# A helical minibinder against an IDEAL domain-containing protein

The starting design was a 74-residue helical minibinder that lay with its first two helices against an IDEAL domain-containing protein from Bacillaceae. All structures and binding effects described here were computed, not measured.

Target sequence: MDLIVSSENGIKVECLEYGYKKENLVSHSKTLQCGDVLTVSNKGKYVVGVGWFVLISVNKKIKDYMWTKELEEAIHSNKTMPIIDCMLDYFNVSFQLDRALESRNKQLFLSLSEKKTKLSFLYNRISGKLPVGL

Starting design: SVEEIRRAIDRRMDTYDPEVVAASIIRLIDFFVELDPAVAPQFRAFLEELADDPRFSPFGPVSGRFRRAIEKLR

A model of the two together, with the target as the first chain:
């Protein structure tokens, strides 16, 4: 599952370095920036007293075990979103803009243009990060 | 994946016009096929499923969009 960081301030996540339980956990904090593309793998590590960390690639390059609780919180608070949803929202707004232009609805056109500006930034980050020849 | 797209469709069908959803799915599929033409058979099969989906009115203009997209992938 691929996600994009949509929060302008990014998200802060704990990354596992070493340890199997809370008492000997070694971790560091990392800030993921708006427009970072996250690839969530099926590889995880369980830390007793803390929970699951999942192996995540950032922009198809850097890989870290990130605490799933913070990732779930980011999804629920709309600080990240699946890239499929982001791309569909971008296409939806683009299609609605064409309709607003055809109907000569100036206020709807201006509102949709503002939405499209943010989605265009995220969409360009997604398309630039996807590997050729998937 | 196709399953991720299917879930994304389900989340949008109650909120958005089916024509808007269909047009957006077609653009998304075109994007992925352009990146990797080897996935075209998988997405063609998915488009055939969508063309027969009652949520898109199988004999209406929305289903026609899916059928034209299927032909484009040949």
């Amino acid at each position: 599952m691929d996600l994009i960081v949509s929060s302008e301030n990014g998200i802060k996540v704990e990354c596992l370095e070493y340890g199997y339980k809370k008492e000997n956990l070694v971790s560091h904090s990392k800030t993921l920036q708006c427009g970072d593309v996250l690839t969530v793998s099926n590889k995880g590590k369980y830390v007793v007293g803390v929970g699951w960390f999942v192996l995540i690639s950032v922009n198809k390059k850097i890989k870290d075990y990130m605490w799933t609780k913070e990732l779930e919180e980011a999804i629920h608070s709309n600080k990240t979103m699946p890239i499929i949803d982001c791309m569909l929202d971008y296409f939806n707004v683009s299609f609605q803009l064409d309709r607003a232009l055809e109907s000569r609805n100036k206020q709807l056109f201006l509102s949709l243009s503002e939405k499209k500006t943010k989605l265009s930034f995220l969409y360009n980050r997604i398309s630039g990060k996807l590997p050729v020849g998937l | 994946s196709v399953e991720e797209i299917r879930r994304a469709i389900d989340r949008r069908m109650d909120t958005y016009d089916p024509e808007v959803v269909a047009a957006s799915i077609i653009r998304l599929i075109d994007f992925f096929v352009e990146l990797d033409p080897a996935v075209a058979p998988q997405f063609r099969a998915f488009l055939e499923e969508l063309a027969d989906d009652p949520r898109f009115s199988p004999f209406g203009p929305v289903s026609g969009r899916f059928r034209r997209a299927i032909e484009k992938l040949r």

The binder's helix 1 brought R11 and R12 to the target's acidic D85, with R12 also reaching D89. Along helix 2, V20 and S24 met the target's N92, while L28 and F31 covered a hydrophobic stretch including I84, M87, L88, F91 and L130. The binder's D17 and E19 paired with the target's R99.

Each new design was made from the best one so far, called the working design, and compared with it.

## Helix 2 and its surroundings

The interaction made by the D17A and L35H design was predicted to keep the strength of the working design. Alanine gave up the binder loop's salt bridge to the target's R99, and histidine, at the end of helix 2, traded contact with the target's L130 for a glancing one with V132. Neither original contact seemed essential, though small gains elsewhere may have compensated. The mutations were not kept.

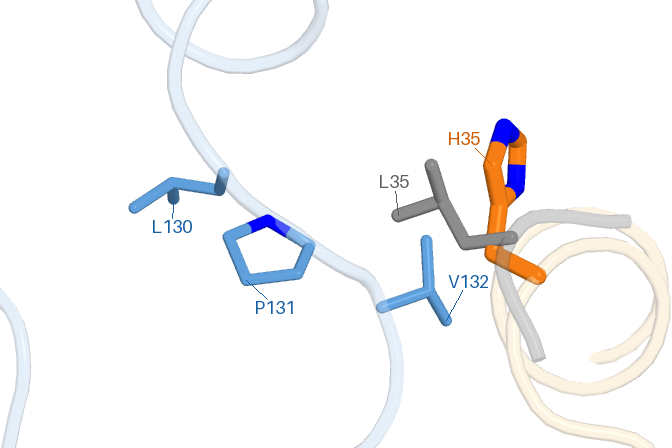
L35H beside the target's L130, P131 and V132, with the old side chain in gray, the new one in orange and target residues in blue, as in all the close-ups. Only one of the repeated predictions is pictured each time, with dashes for its possible hydrogen bonds; the text follows the consensus of the predictions, so the two can differ.

Carrying L28Q, the binder was expected to attach less firmly. Leucine had reached from helix 2 to the target's I84, M87, L88 and F91. Glutamine hydrogen-bonded to the backbone of I84 but lost L88 and F91, and the binder shifted, breaking the salt bridge from its D17 to the target's R99. A polar amide was probably a poor fit for this hydrophobic patch, and leucine stayed.

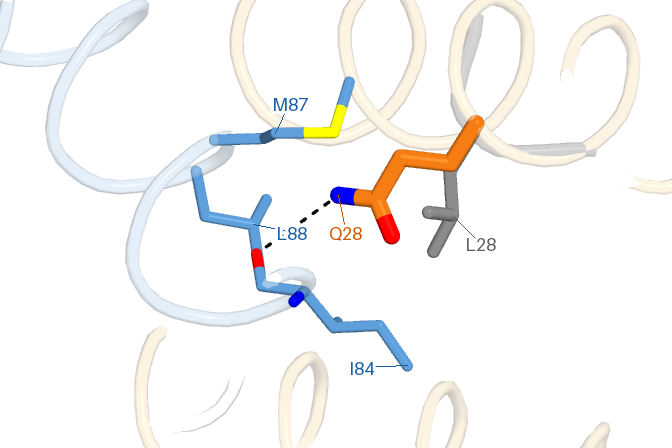
L28Q near the target's I84, M87 and L88, with the old binder laid onto the new pose.

R27W left the computed affinity about unchanged. This helix 2 arginine had rested against the target's F91, and tryptophan did the same while also reaching S94. Either an arginine's long stem or an indole ring can cover an aromatic surface, which may explain the tie. The mutation was set aside.

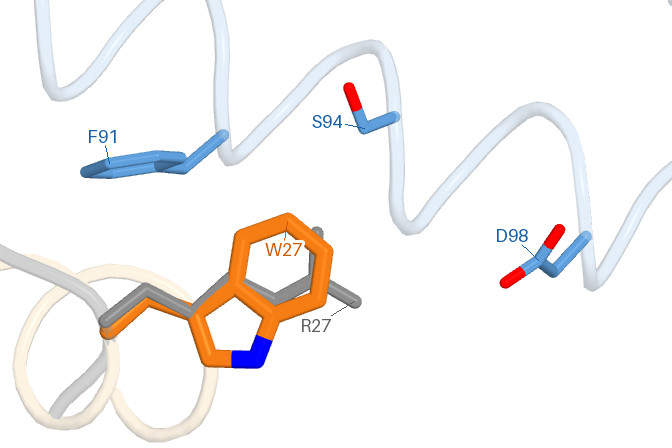
R27W with the target's F91, S94 and D98.

With Y16F, the binder likely ranked alongside the working design. Tyrosine, in the loop before helix 2, had only grazed the target's D89, N92 and Q96, whereas phenylalanine settled against N92. The hydroxyl apparently contributed little at this stage, and tyrosine remained.

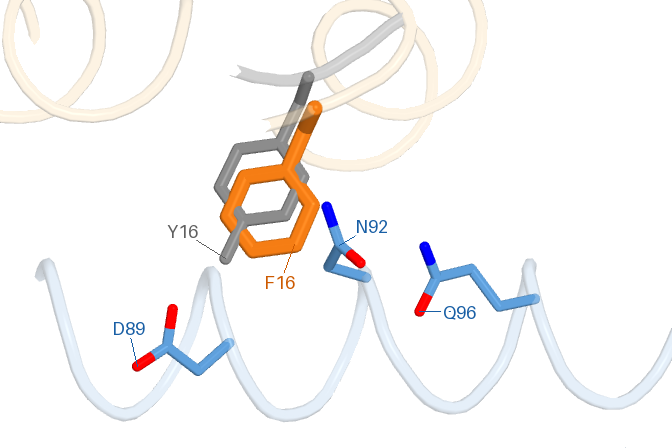
Y16F with the target's D89, N92 and Q96.

The design combining E19Y and L35A held its predicted strength. Tyrosine lost the glutamate's salt bridge to the target's R99 and found no lasting partner, while alanine left L130 and only brushed V132, G133 and L134. Both ends of helix 2 thus appeared tolerant, but neither mutation was carried forward.

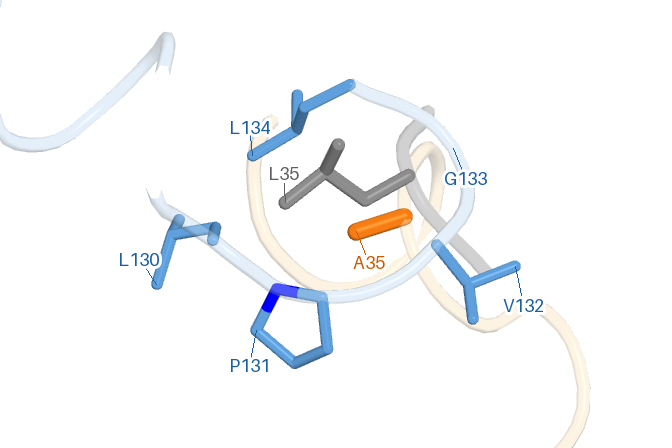
L35A beside the target's L130, P131, V132, G133 and L134.

With S24T and V33A together, the binder was predicted to attach far less firmly. Serine had hydrogen-bonded to both the side chain and backbone of the target's N92, while valine, also in helix 2, had no regular partner on the target. The new complex could not be placed reliably, leaving no contacts to interpret. Threonine's extra methyl might have crowded the interface, or alanine might have loosened the binder's fold; both mutations were dropped.

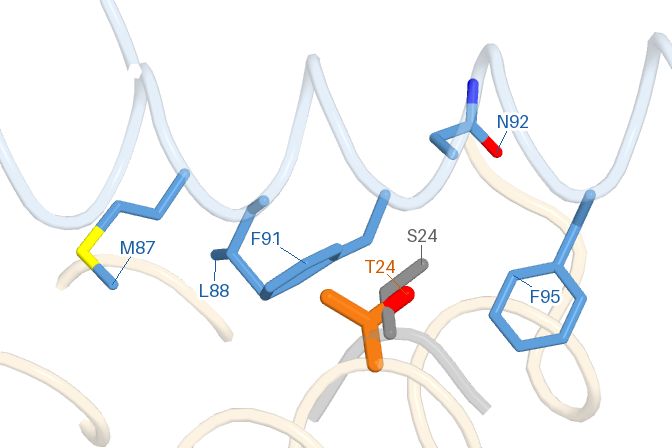
S24T with the target's M87, L88, F91, N92 and F95.

L35F made no clear difference to the modelled affinity. Phenylalanine lost leucine's contact with the target's L130 and formed no consistent replacement. Since histidine and alanine had also been tolerated, this position probably carried little of the interface. Leucine was retained.

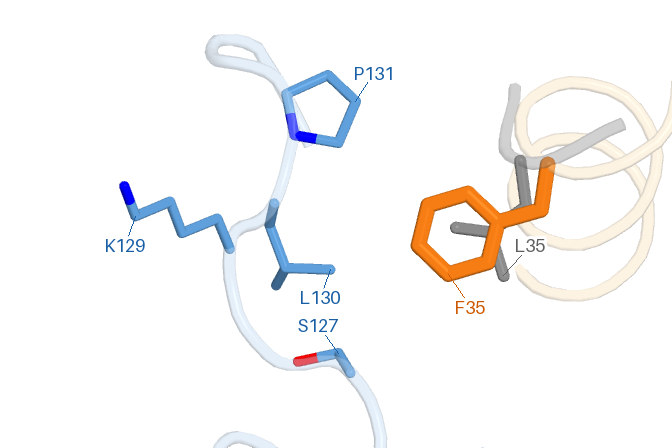
L35F near the target's S127, K129, L130 and P131.

With L28V, the design ranked below the working design in predicted binding. Valine still touched the target's M87, L88 and F91 but fell short of I84. That contact had also disappeared in designs that tied, so its loss was not a full explanation. Taken with glutamine, the result suggested that the patch needed both leucine's nonpolar character and its shape, and leucine stayed again.

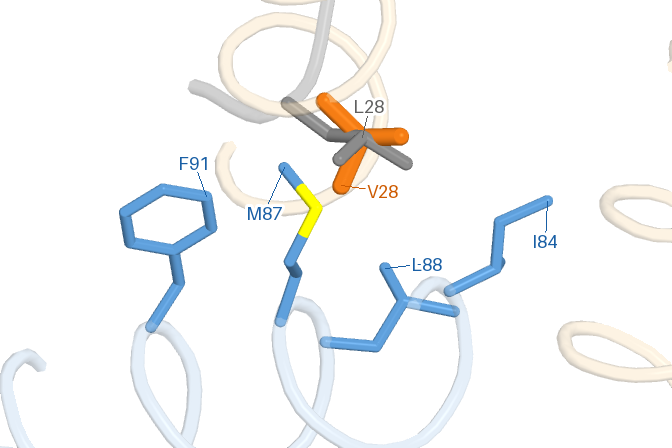
L28V with the target's I84, M87, L88 and F91.

## Helix 1 and the helices behind the interface

The R65V design was computed to match the working design in strength. Arginine, in helix 4, had only skimmed the target's F95, and valine made no persistent contact. There was seemingly little to lose here, and the mutation was not adopted.

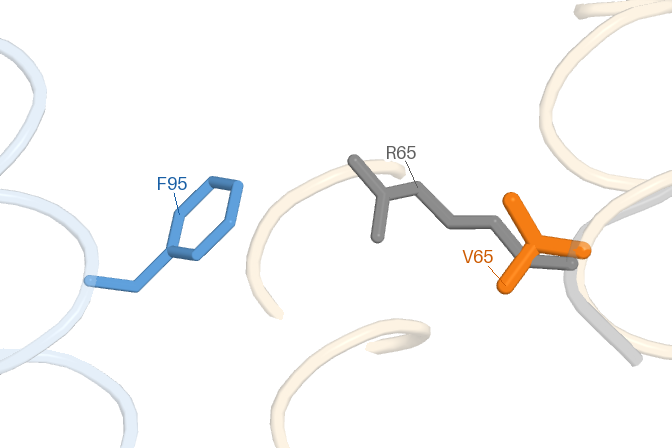
R65V near the target's F95.

Carrying R12K, the binder was expected to attach more firmly. Lysine kept this helix 1 position's salt bridges to the target's D85 and D89 and its contact with L88. It gave up a hydrogen bond to the backbone of D85 but now lay against D89 as well. Meanwhile, the binder's Y16 gained a hydrogen bond to D89 and contact with N92, and its S24 met F91. The smaller charged group may have let these neighbors settle while still satisfying the acidic pair. This became the working design.

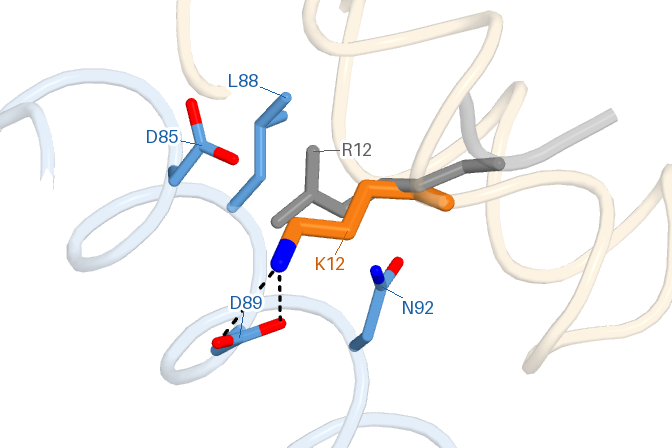
R12K with the target's D85, L88, D89 and N92.

I9V left the predicted affinity where it was. Isoleucine in helix 1 had made no sustained contact with the target, and valine only brushed L88. Removing one carbon so far to the side probably mattered little, and isoleucine remained.

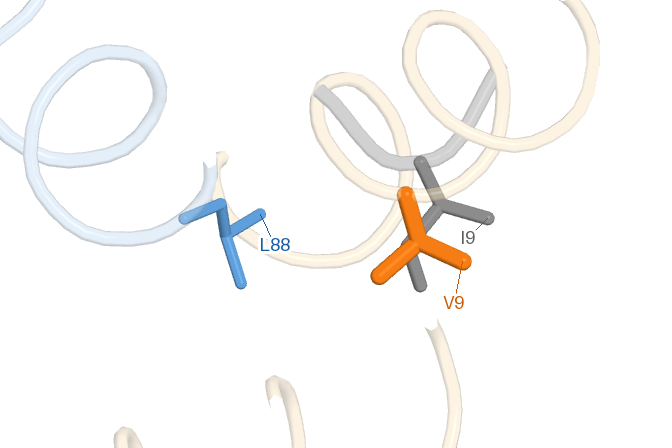
I9V near the target's L88.

With E4L and A23I, the binder likely ranked level with the working design. Glutamate, early in helix 1, had grazed the target's M1, D2 and I84, and leucine grazed only I84. In helix 2, isoleucine leaned on the target's F95 just as alanine had. The added hydrophobic bulk found no new partners, and neither mutation was kept.

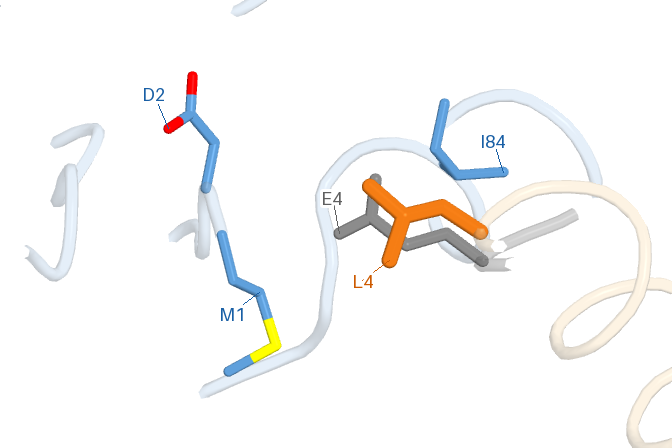
E4L with the target's M1, D2 and I84.

The interaction made by the F46L and D52R design gained predicted strength over the working design. Both positions lay in helix 3, and neither engaged the target consistently before or after, so contacts did not explain the gain. An effect on the binder's own packing or charge was possible, but the two mutations were never tested apart. Both joined R12K in the working design.

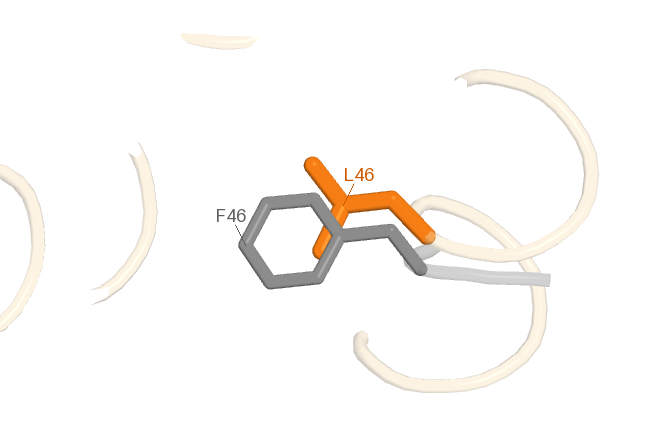
F46L, with no target residue close enough to be drawn.

## Along the target's helix and its neighboring tail

Carrying E34D, the binder was modelled to attach about as firmly as before. Glutamate, late in helix 2, had just reached the target's terminal L134, and the shorter aspartate lost that faint contact. It had apparently been worth little, and the working design stood.

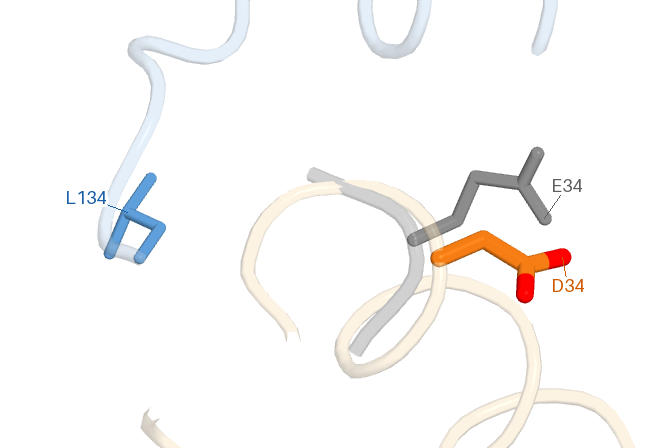
E34D near the target's L134.

Y16S and S24G together kept the computed affinity about the same. Serine in the loop lost tyrosine's hydrogen bond to the target's D89 and its contacts with N92 and Q96. Glycine lost the hydrogen bonds to N92 and merely skirted L88, F91 and N92. The binder's K12 also lost its salt bridge to D85, while its E19 and R65 gained contact with the target's F95. Those gains may have offset the losses, but the tie suggested that the hydrogen bonds were dispensable. The pair was not retained.

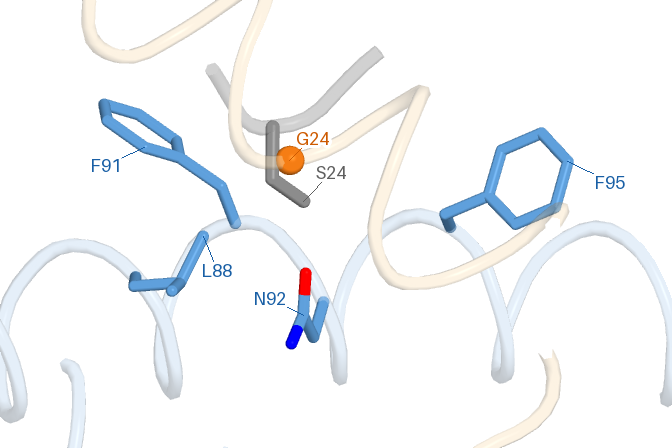
S24G with the target's L88, F91, N92 and F95.

With A8N and A23F, the design fell below the working design in predicted binding. In helix 1, asparagine extended alanine's contact with the target's I84 to D85 and L88, while phenylalanine in helix 2 still met F95. However, the binder's I5 left I84, and its S24 lost the hydrogen bond to the backbone of N92. Either larger side chain could have disturbed the fit, so neither could be blamed alone. Both alanines stayed.

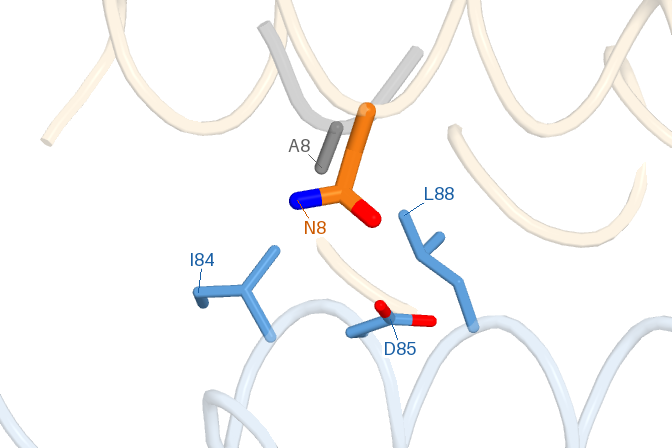
A8N with the target's I84, D85 and L88.

The V20S design was predicted to gain strength over the working design. Valine, near the start of helix 2, had pressed against the target's N92 and Q96. Serine hydrogen-bonded to both and touched F95, as did the binder's E19. The binder's Y16 left Q96, and its S24 released the side chain of N92 while still holding the backbone. A small hydroxyl probably suited these polar amides better than valine's methyl groups had, and V20S entered the working design.

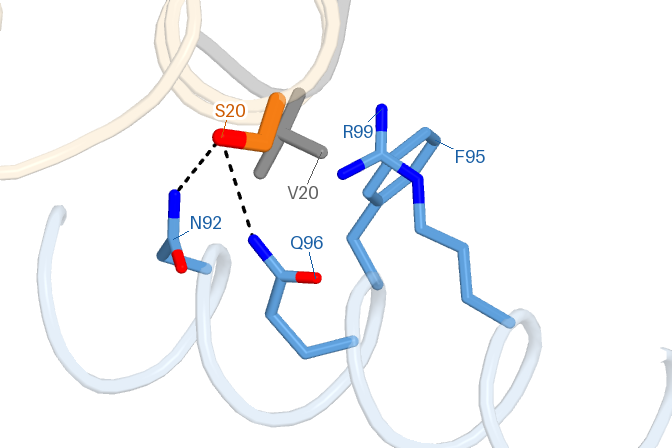
V20S with the target's N92, F95, Q96 and R99.

Carrying S24M, the binder was expected to attach less firmly. Methionine lay against the target's L88 and N92 but lost serine's backbone hydrogen bond. The binder's S20 also lost its bond to N92, and its K12 and D17 lost salt bridges to D85 and R99, respectively. Glycine had been tolerated here and threonine had been part of a much weaker design in the predictions, so crowding seemed likelier than a strict need for a hydroxyl. Serine stayed.

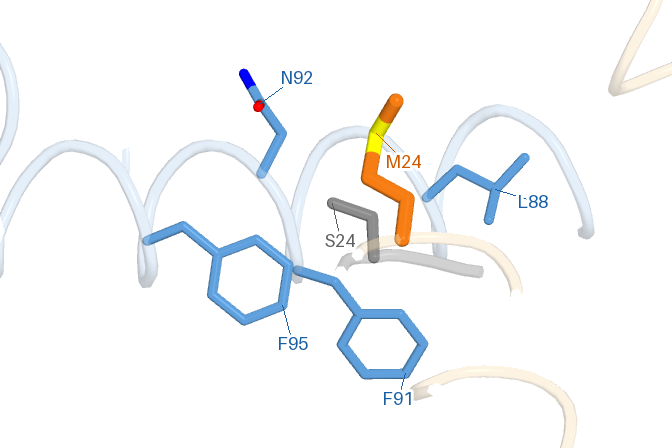
S24M with the target's L88, F91, N92 and F95.

R11M left the modelled affinity essentially unchanged. Methionine in helix 1 lost arginine's salt bridge to the target's D85 and made no stable contact, and the binder's K12 lost its bridge to D85 too. The binder's R7 paired with that aspartate instead, which may have compensated. The mutation was not kept.

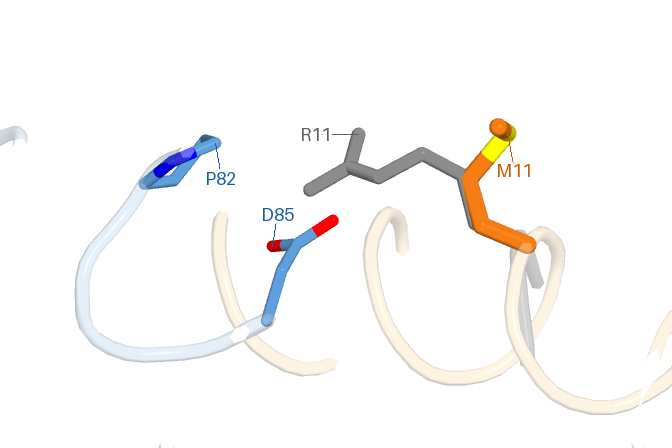
R11M near the target's P82 and D85.

## The whole interface

The best design overall carried R12K, V20S, F46L and D52R. It ranked far above the starting design in predicted binding, and its interface was modelled with confidence.

Final design: SVEEIRRAIDRKMDTYDPESVAASIIRLIDFFVELDPAVAPQFRALLEELARDPRFSPFGPVSGRFRRAIEKLR

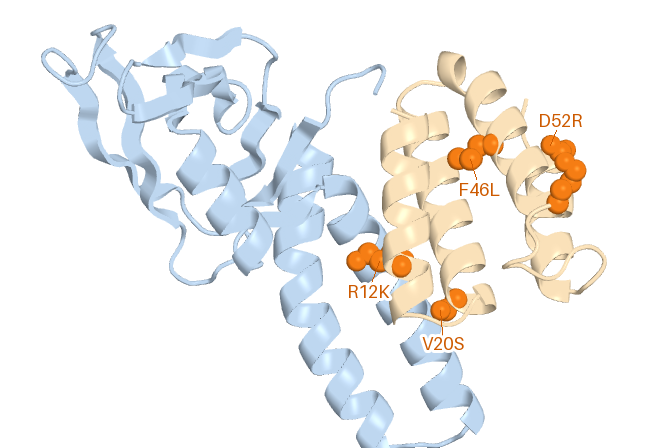
The final complex, with the target in pale blue, the binder in pale orange and side chains that differ from the start as orange spheres.

The predictions favored a hydrophobic center flanked by well-matched polar groups. Leucine at binder position 28 suited the target's M87, L88 and F91, with F31 and F32 extending the nonpolar surface, though those two were never mutated. The target's D85 and D89 were met by positive charges from helix 1, with lysine preferred to arginine at position 12. Its N92 and Q96 favored a small hydrogen-bonding residue at position 20, and position 24 appeared to need a very small one, serine or glycine.

Binder positions 16, 27, 34 and 35 accepted substitutions, and either salt bridge to the target's R99 seemed expendable while the other acidic residue remained. The helix 3 mutations helped as a pair without touching the target. The predictions argued against a polar or shorter residue at 28, extra bulk at 24, and enlarging the alanines at 8 and 23 together.